# Shaping a nanobody against a Rieske ferredoxin

Our starting design is a nanobody (VHH) that sits on a patch made mostly of loops in its target, a Geodermatophilaceae ferredoxin containing a [2Fe-2S] Rieske domain.

Target: MAFERVCALSDIKETGSLRVELAAGGHVEALAVVRFEGEVYALEDRCSHADVPLTDGDVELFQGAPTIECFLHGSCFDLRTGEPTNLPATEPVPVYPVRVDGEDVYVDTEADGARPAAAAN

Starting design: EVQLLESGGGEVQPGGSLRLSCAASGFTVSDSLTSWYRQAPGKQREWVSVITDSGNTYYAESVKGRFTISRDNAKNTLYLQMSSLRAEDTAVYYCAKSLGKSLRRIGYWGQGTLVTVKP

Backbone model:
Amino acid sequence: MAFERVCALSDIKETGSLRVELAAGGHVEALAVVRFEGEVYALEDRCSHADVPLTDGDVELFQGAPTIECFLHGSCFDLRTGEPTNLPATEPVPVYPVRVDGEDVYVDTEADGARPAAAAN
Amino acid sequence: EVQLLESGGGEVQPGGSLRLSCAASGFTVSDSLTSWYRQAPGKQREWVSVITDSGNTYYAESVKGRFTISRDNAKNTLYLQMSSLRAEDTAVYYCAKSLGKSLRRIGYWGQGTLVTVKP
């Protein structure tokens, strides 16, 4: 478990996302840190269908799930599990554990990013 | 009222360059997902390039390294710099504004400007 501070909570707009770039040489280049309905989520900031950041798309409900939409082809990814909710994407995006402590947002970027968070909850 | 007005099309020799402009009104270009598409005779309209509200740029594989999308926020204008032009780039070029941040949902199109690359 290697939680590291990635941003302030106030850096993330409600119903919005923030791209946080990580140090070069790590397995994950950037995080999409997403705030929706008072919860904070962290995903790899890279659509599994195309090599574009998820943080350039909309955060919204899609088919009842909190999602972030890839702007390029319109696949939405469940913020809790990283699973695509619609085509063309077919592969999940890695999600990472988040801890909020006051104004500080921590993410464990060394966790197994492929594990669905909703299945653990 | 949202309006998009393309200009800068014309005839050019292979290997030449052109710069297309899209003057926007009724919305702020830097707050939107704005893009270029093109339609060759007898073909479907195809995506060429996009610039996101954060300023990131993306290109169709067929134009990477030859085309550059940009914007001038003070003029509320979108640009497409085209270089190393080829005959297959001949098309009517359109600028577009998305609804939200999605290329799946284009809300507005310009009238188009014709680019002809002589064989």

Numbering is sequential along each chain, with no antibody scheme. The binder surrounds a hydrophobic pair on the target, F71 and L72, with L33 from CDR1, framework W47, T52 and Y58 from CDR2, and L103 from CDR3. Nearby, binder S54 and N56 hydrogen-bond to target D56, while binder R105 forms salt bridges with target D58 and E69.

Every structure and outcome here reflects a computational model's view of the interface, not an experiment. Each candidate is made from, and compared with, the best design so far, called the working design.

## 1. L33->E and N56->H

What happens if the binder takes on L33->E and N56->H?

Prediction: The candidate is a far poorer predicted binder. Binder L33 rests on target F71 and binder N56 hydrogen-bonds to target D56, but the mutant has no reliable placement. Putting an acid beside an aromatic ring may be costly, as may disturbing that bond. We keep the starting design.

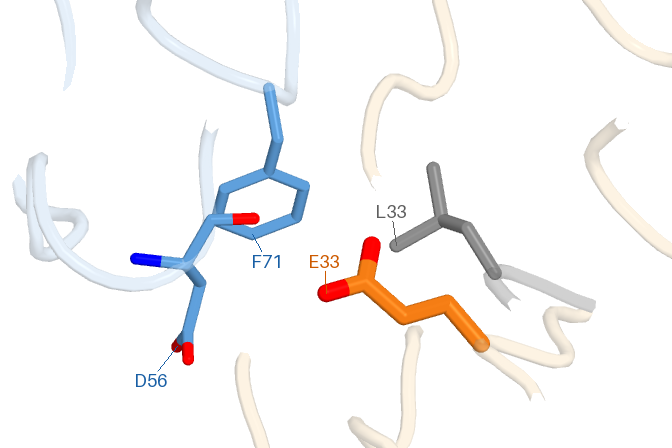
L33->E near target D56 and F71, with the old side chain in gray, the new one in orange and target residues in blue. The close-ups each come from a single predicted structure, whose polar contacts are dashed; only those that persist from model to model count as bonds in the text.

## 2. Y58->F

What does removing a hydroxyl from the binder, through Y58->F, do?

Prediction: It is predicted to improve binding. Both rings lie against target V52, P53 and F71, so a change of partners cannot explain the gain. Plausibly, this nonpolar patch prefers the less polar ring. F58 enters the working design.

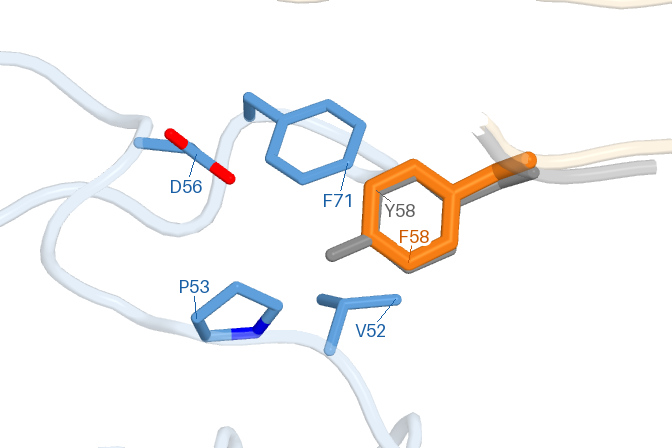
Y58->F beside target V52, P53, D56 and F71.

## 3. F58->Y and K101->R

Suppose we pair the reversal F58->Y with K101->R?

Prediction: Together they are predicted to impair binding. Binder R101 keeps lysine's contacts and adds hydrogen bonds to the backbone of target T55 and G57. However, binder Y58 loses target P53, and binder T52 loses a hydrogen bond it makes to target D56 in the working design. New bonds need not mean a net gain, and neither mutation is kept.

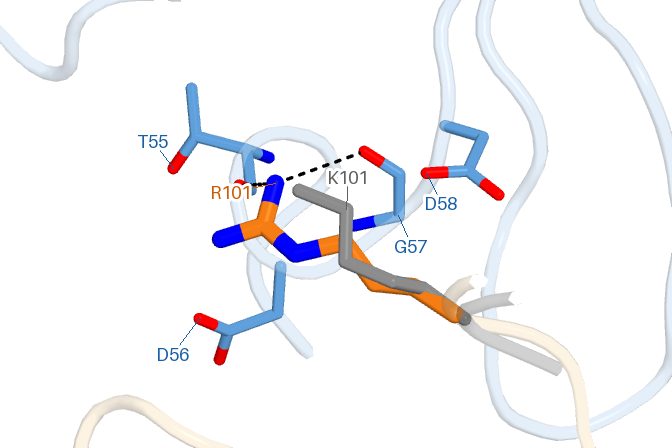
K101->R alongside target T55, D56, G57 and D58.

## 4. L33->T and R104->G

How does the binder fare with two smaller residues, L33->T and R104->G?

Prediction: It becomes a much poorer predicted binder. Before mutation, L33 touches target F71 and R104 touches target G74; afterward the arrangement is uncertain. Threonine offers less nonpolar surface and glycine may loosen CDR3, so either could be responsible.

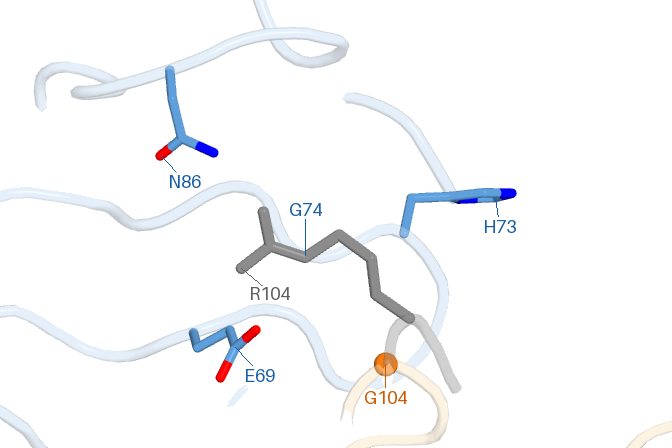
R104->G with target E69, H73, G74 and N86.

## 5. F58->Y and G100->A

What if F58->Y comes with G100->A?

Prediction: The pair is predicted to impair binding severely, leaving no dependable pose. Binder F58 covers the target's nonpolar patch, whereas binder G100 only grazes target D58. Glycine may permit a loop shape that alanine resists, though the returning hydroxyl could share the blame.

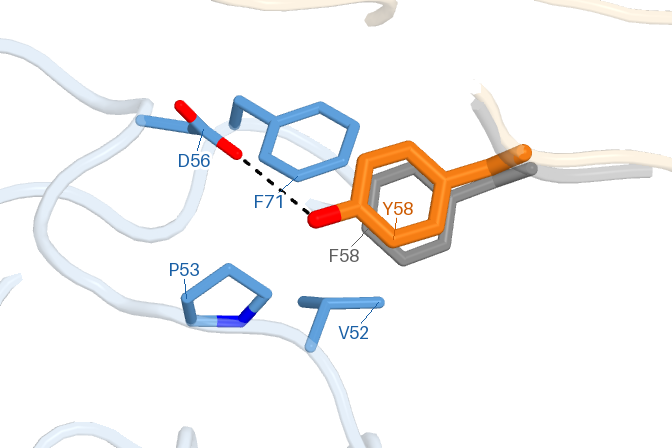
F58->Y near target V52, P53, D56 and F71.

## 6. K101->N and R104->M

What follows when K101->N and R104->M remove two positive charges from a binder facing an acidic target?

Prediction: We get a better predicted binder. Binder N101 gives up lysine's contact with target D56, but stays against target G57 and D58, keeps the backbone hydrogen bond to D58 and adds another through its side chain. Binder M104 lies on target H73, where arginine lay on G74.

Local fit seems to matter more here than overall charge, although we cannot divide the credit. Both mutations join the working design.

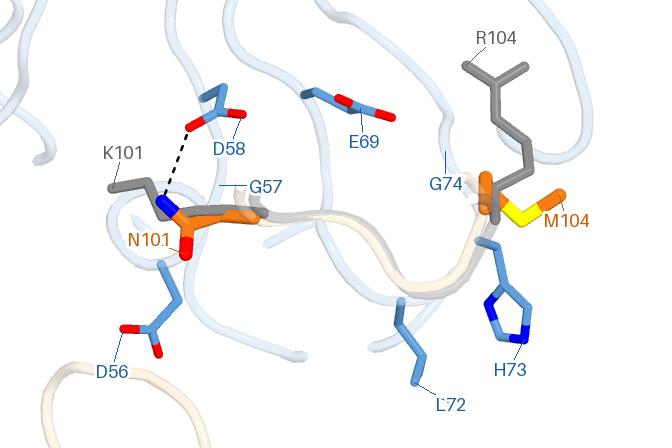
K101->N and R104->M among target D56, G57, D58, E69, L72, H73 and G74.

## 7. F58->Y and M104->E

Where do F58->Y and M104->E take us?

Prediction: To a poorer predicted binder. Binder Y58 keeps the ring's packing and adds a hydrogen bond to target D56, binder E104 reaches target G74 as well as H73, and binder D53 is no longer close to the like charge of target D56. These contacts look favorable and do not explain the result. We retain F58 and M104.

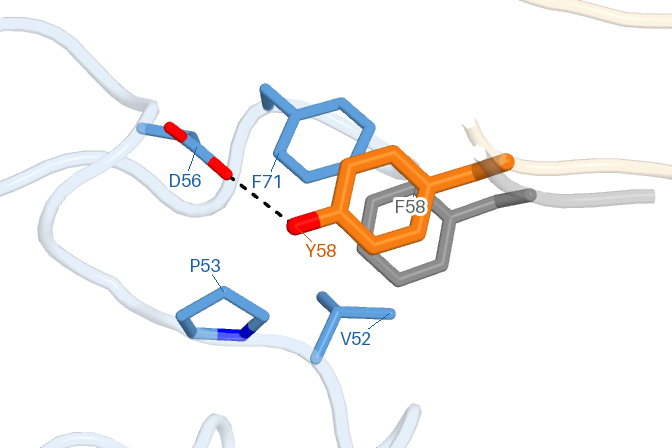
F58->Y with target V52, P53, D56 and F71.

## 8. L33->F and R105->N

What would you expect from L33->F with R105->N?

Prediction: These mutations are predicted to impair binding greatly, and the new contacts cannot be trusted. Neutral asparagine cannot replace binder R105's salt bridges to target D58 and E69. A ring at binder position 33 might also crowd target F71.

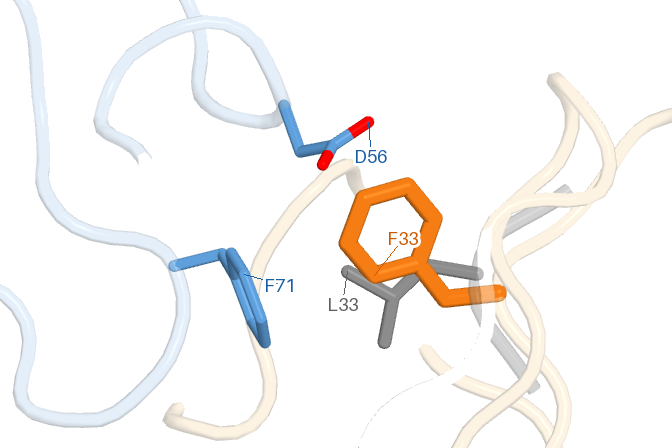
L33->F next to target D56 and F71.

## 9. L33->M

How about L33->M by itself?

Prediction: Predicted binding is essentially unchanged. Methionine, also nonpolar, takes over leucine's contact with target F71. Binder L103 gains packing on that ring too, and binder D53 no longer sits close to target D56, yet no clear advantage follows. The working design keeps L33.

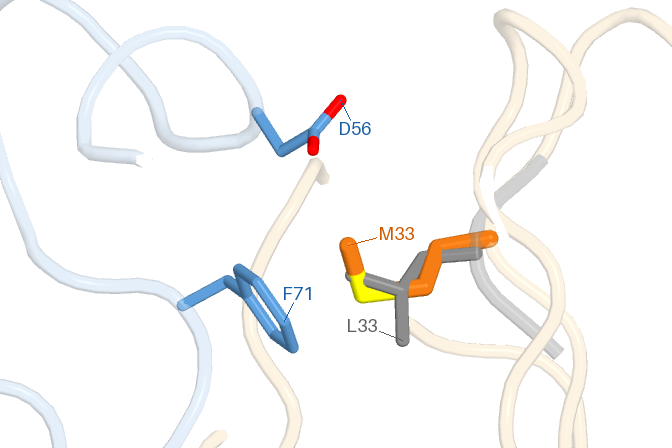
L33->M beside target D56 and F71.

## 10. N101->M and L103->F

What if CDR3 receives the larger side chains of N101->M and L103->F?

Prediction: The result is a far poorer predicted binder, with no settled position on the target. Methionine cannot reproduce the side-chain hydrogen bond from binder N101 to target D58. Binder L103 rests on target L72 and bonds backbone to backbone with target F71, an arrangement that a rigid ring might disrupt.

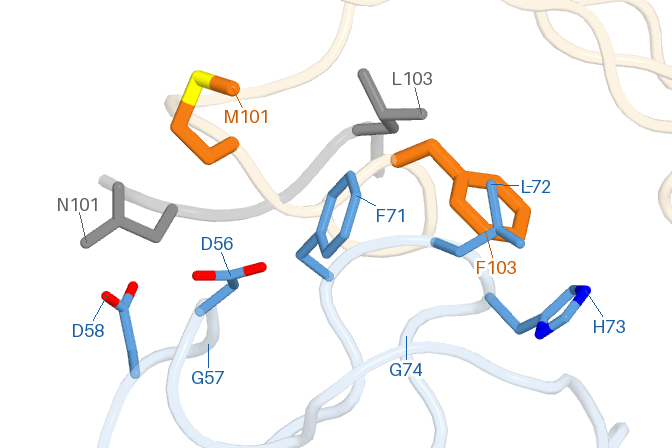
L103->F and N101->M with target D56, G57, D58 and F71 through G74.

## 11. L33->Y

How does a lone aromatic mutation, L33->Y, affect the binder?

Prediction: It is predicted to impair binding sharply, and here one mutation bears the whole cost. Leucine and methionine both fit against target F71, while the tyrosine candidate cannot be placed with confidence. The space probably suits a flexible nonpolar chain better than a bulky ring.

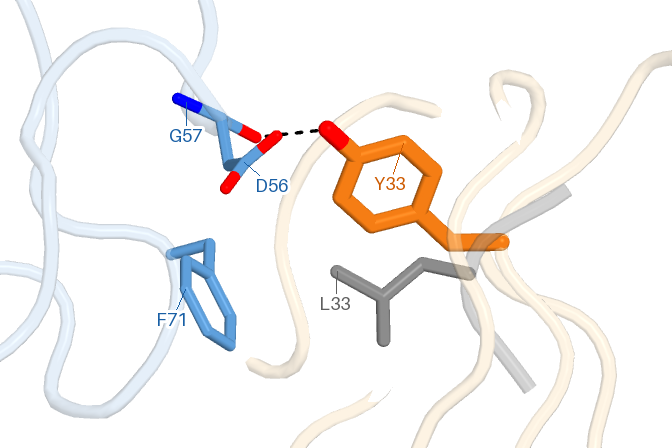
L33->Y near target D56, G57 and F71.

## 12. S102->F and L103->Y

What about neighboring rings in the binder, from S102->F and L103->Y?

Prediction: This candidate is a much poorer predicted binder, with unresolved contacts. Phenylalanine lacks the hydroxyl with which binder S102 bonds to target E69, and tyrosine may not fit where binder L103 meets target F71 and L72. Either could be enough.

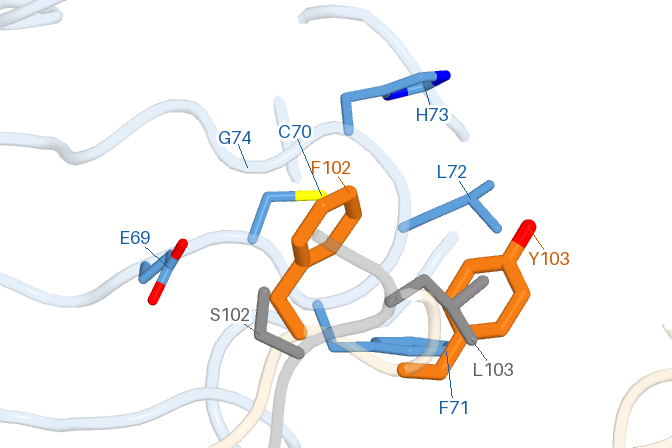
S102->F and L103->Y along target E69 through G74.

## 13. L33->M and T52->A

What happens when L33->M is joined by T52->A?

Prediction: The combination is predicted to improve binding. Binder A52 still touches target D56, but loses threonine's hydrogen bond to it and its contact with target F71. Binder M33 stays on that ring, and binder L103 again gains packing there.

Since L33->M alone made little difference, T52->A appears to supply the gain, at least alongside methionine. The lost contacts do not explain it; perhaps a smaller residue lets its neighbors settle. Both mutations are carried forward.

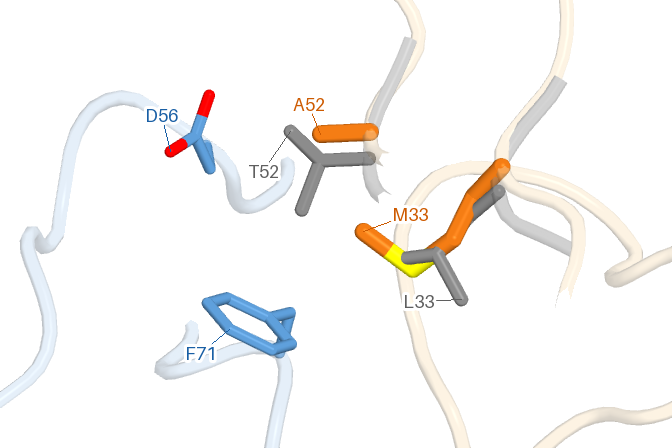
T52->A and L33->M beside target D56 and F71.

## 14. N101->T

Does it matter if N101->T exchanges one small polar side chain for another?

Prediction: Yes, it makes a far poorer predicted binder, with no trustworthy pose. Binder N101 bonds to target D58 through both backbone and side chain. Lysine and arginine retained a pose without that side-chain bond, so its loss is probably not the whole story. Threonine's branching next to the backbone may distort the loop.

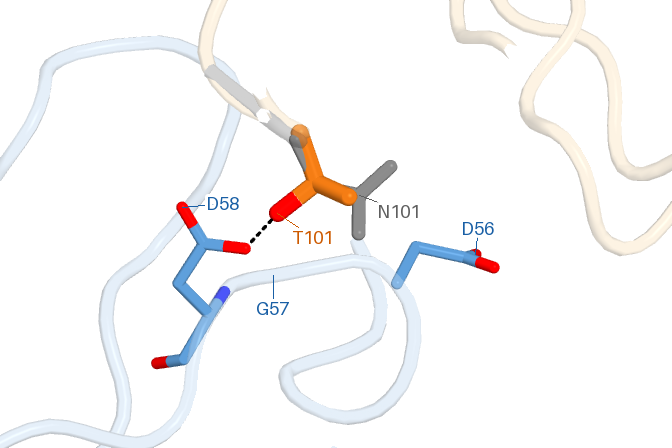
N101->T by target D56, G57 and D58.

## 15. A52->V and L103->Y

How does the working design respond to A52->V with L103->Y?

Prediction: The two are predicted to impair binding heavily. Binder A52 sits against target D56, and binder L103 against target F71 and L72. Both replacements add bulk, so crowding is plausible, but the mutant's placement is too uncertain to show it.

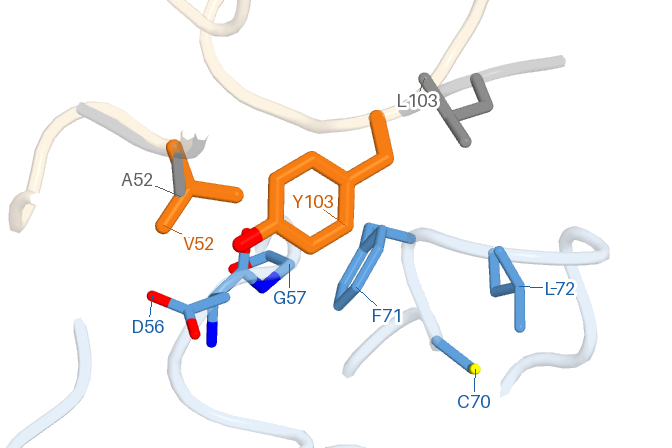
L103->Y and A52->V, overlaid on the earlier design's pose, with target D56, G57, C70, F71 and L72.

## 16. L103->K

What does a positive charge do when introduced by L103->K?

Prediction: It yields a much poorer predicted binder, lacking a convincing pose. Although the target is acidic overall, binder L103 faces nonpolar target F71 and L72. Lysine would probably have to shed water there without a compensating partner.

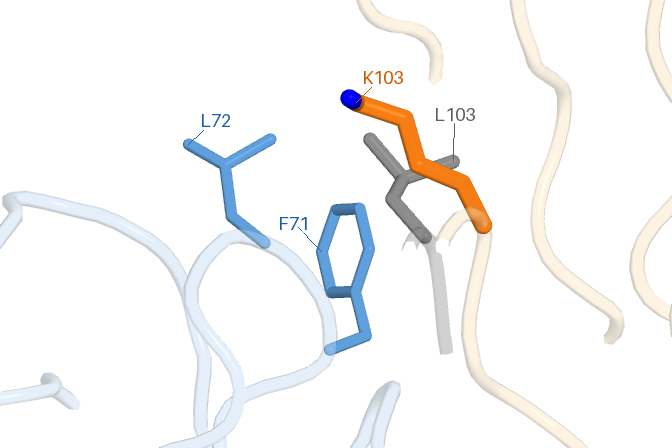
L103->K next to target F71 and L72.

## 17. L103->I

Can the interface tell two isomers apart, as in L103->I?

Prediction: It can: the mutation is predicted to impair binding. Binder I103 preserves the backbone bond to target F71 and the packing on F71 and L72, but binder S102 loses its hydrogen bond to target E69. Moving the branch point may nudge the neighboring residue. Leucine stays.

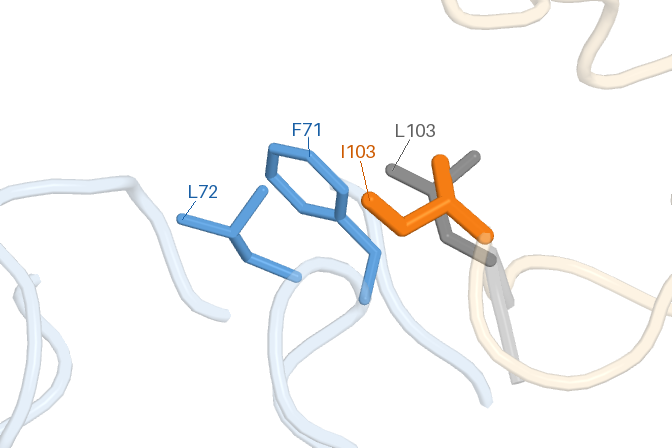
L103->I beside target F71 and L72.

## 18. S54->N and S102->E

What comes of replacing two binder serines, through S54->N and S102->E?

Prediction: The candidate is a far poorer predicted binder, and its geometry is unclear. Binder S54 hydrogen-bonds to target D56, and binder S102 to target E69. Glutamate would likely repel E69, while asparagine may be too long to preserve the bond to D56. Neither is adopted.

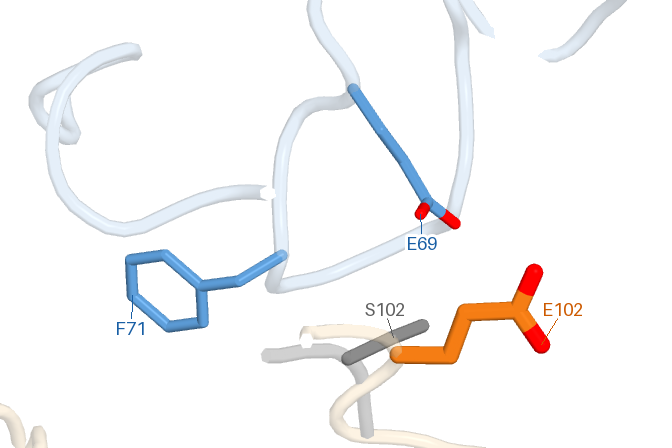
S102->E, overlaid on the earlier design's pose, with target E69 and F71.

## What does this target want from a binder?

The best design overall is candidate 13, carrying L33->M, T52->A, Y58->F, K101->N and R104->M. It is a far better predicted binder than the starting design, with moderate confidence in its modelled interface.

Final design: EVQLLESGGGEVQPGGSLRLSCAASGFTVSDSMTSWYRQAPGKQREWVSVIADSGNTFYAESVKGRFTISRDNAKNTLYLQMSSLRAEDTAVYYCAKSLGNSLMRIGYWGQGTLVTVKP

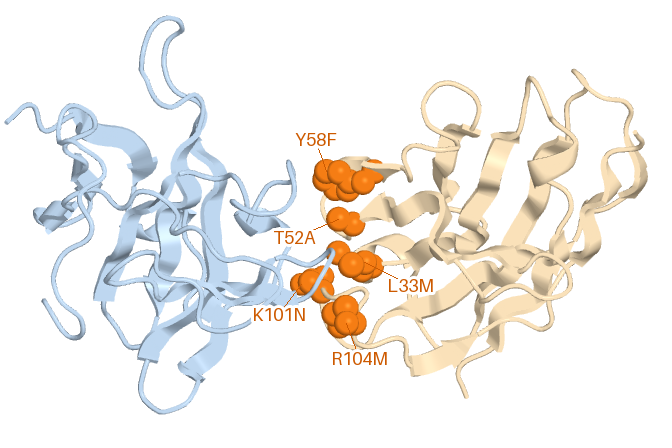
The final complex, with the target in pale blue, the binder in pale orange and side chains that differ from the start as orange spheres.

The predictions favor a closely fitted nonpolar surround for target F71 and L72. On the binder, that means leucine or methionine at 33, phenylalanine at 58, which also covers target V52 and P53, and leucine at 103, where even isoleucine falls short. Small alanine is favored at binder position 52 alongside M33. Binder W47 touches target L72 but was never varied.

Around that center, the favored design meets the target's acids with well-placed partners: binder S54 and N56 for target D56, binder N101 for target D58, binder S102 for target E69, and binder R105 for both D58 and E69. Binder M104 adds packing on target H73. Apart from 101, these binder positions were changed only in paired mutations, so their individual needs are less certain.

The predictions argue against tyrosine at binder position 33, threonine at 101 and lysine at 103. More tentatively, they discourage other rings or polar residues at 33, rings at 103, a ring or an acid at 102, and replacing G100 or R105. On this acidic surface, they favor side chains that fit their immediate neighbors over simply adding positive charge or hydrogen bonds.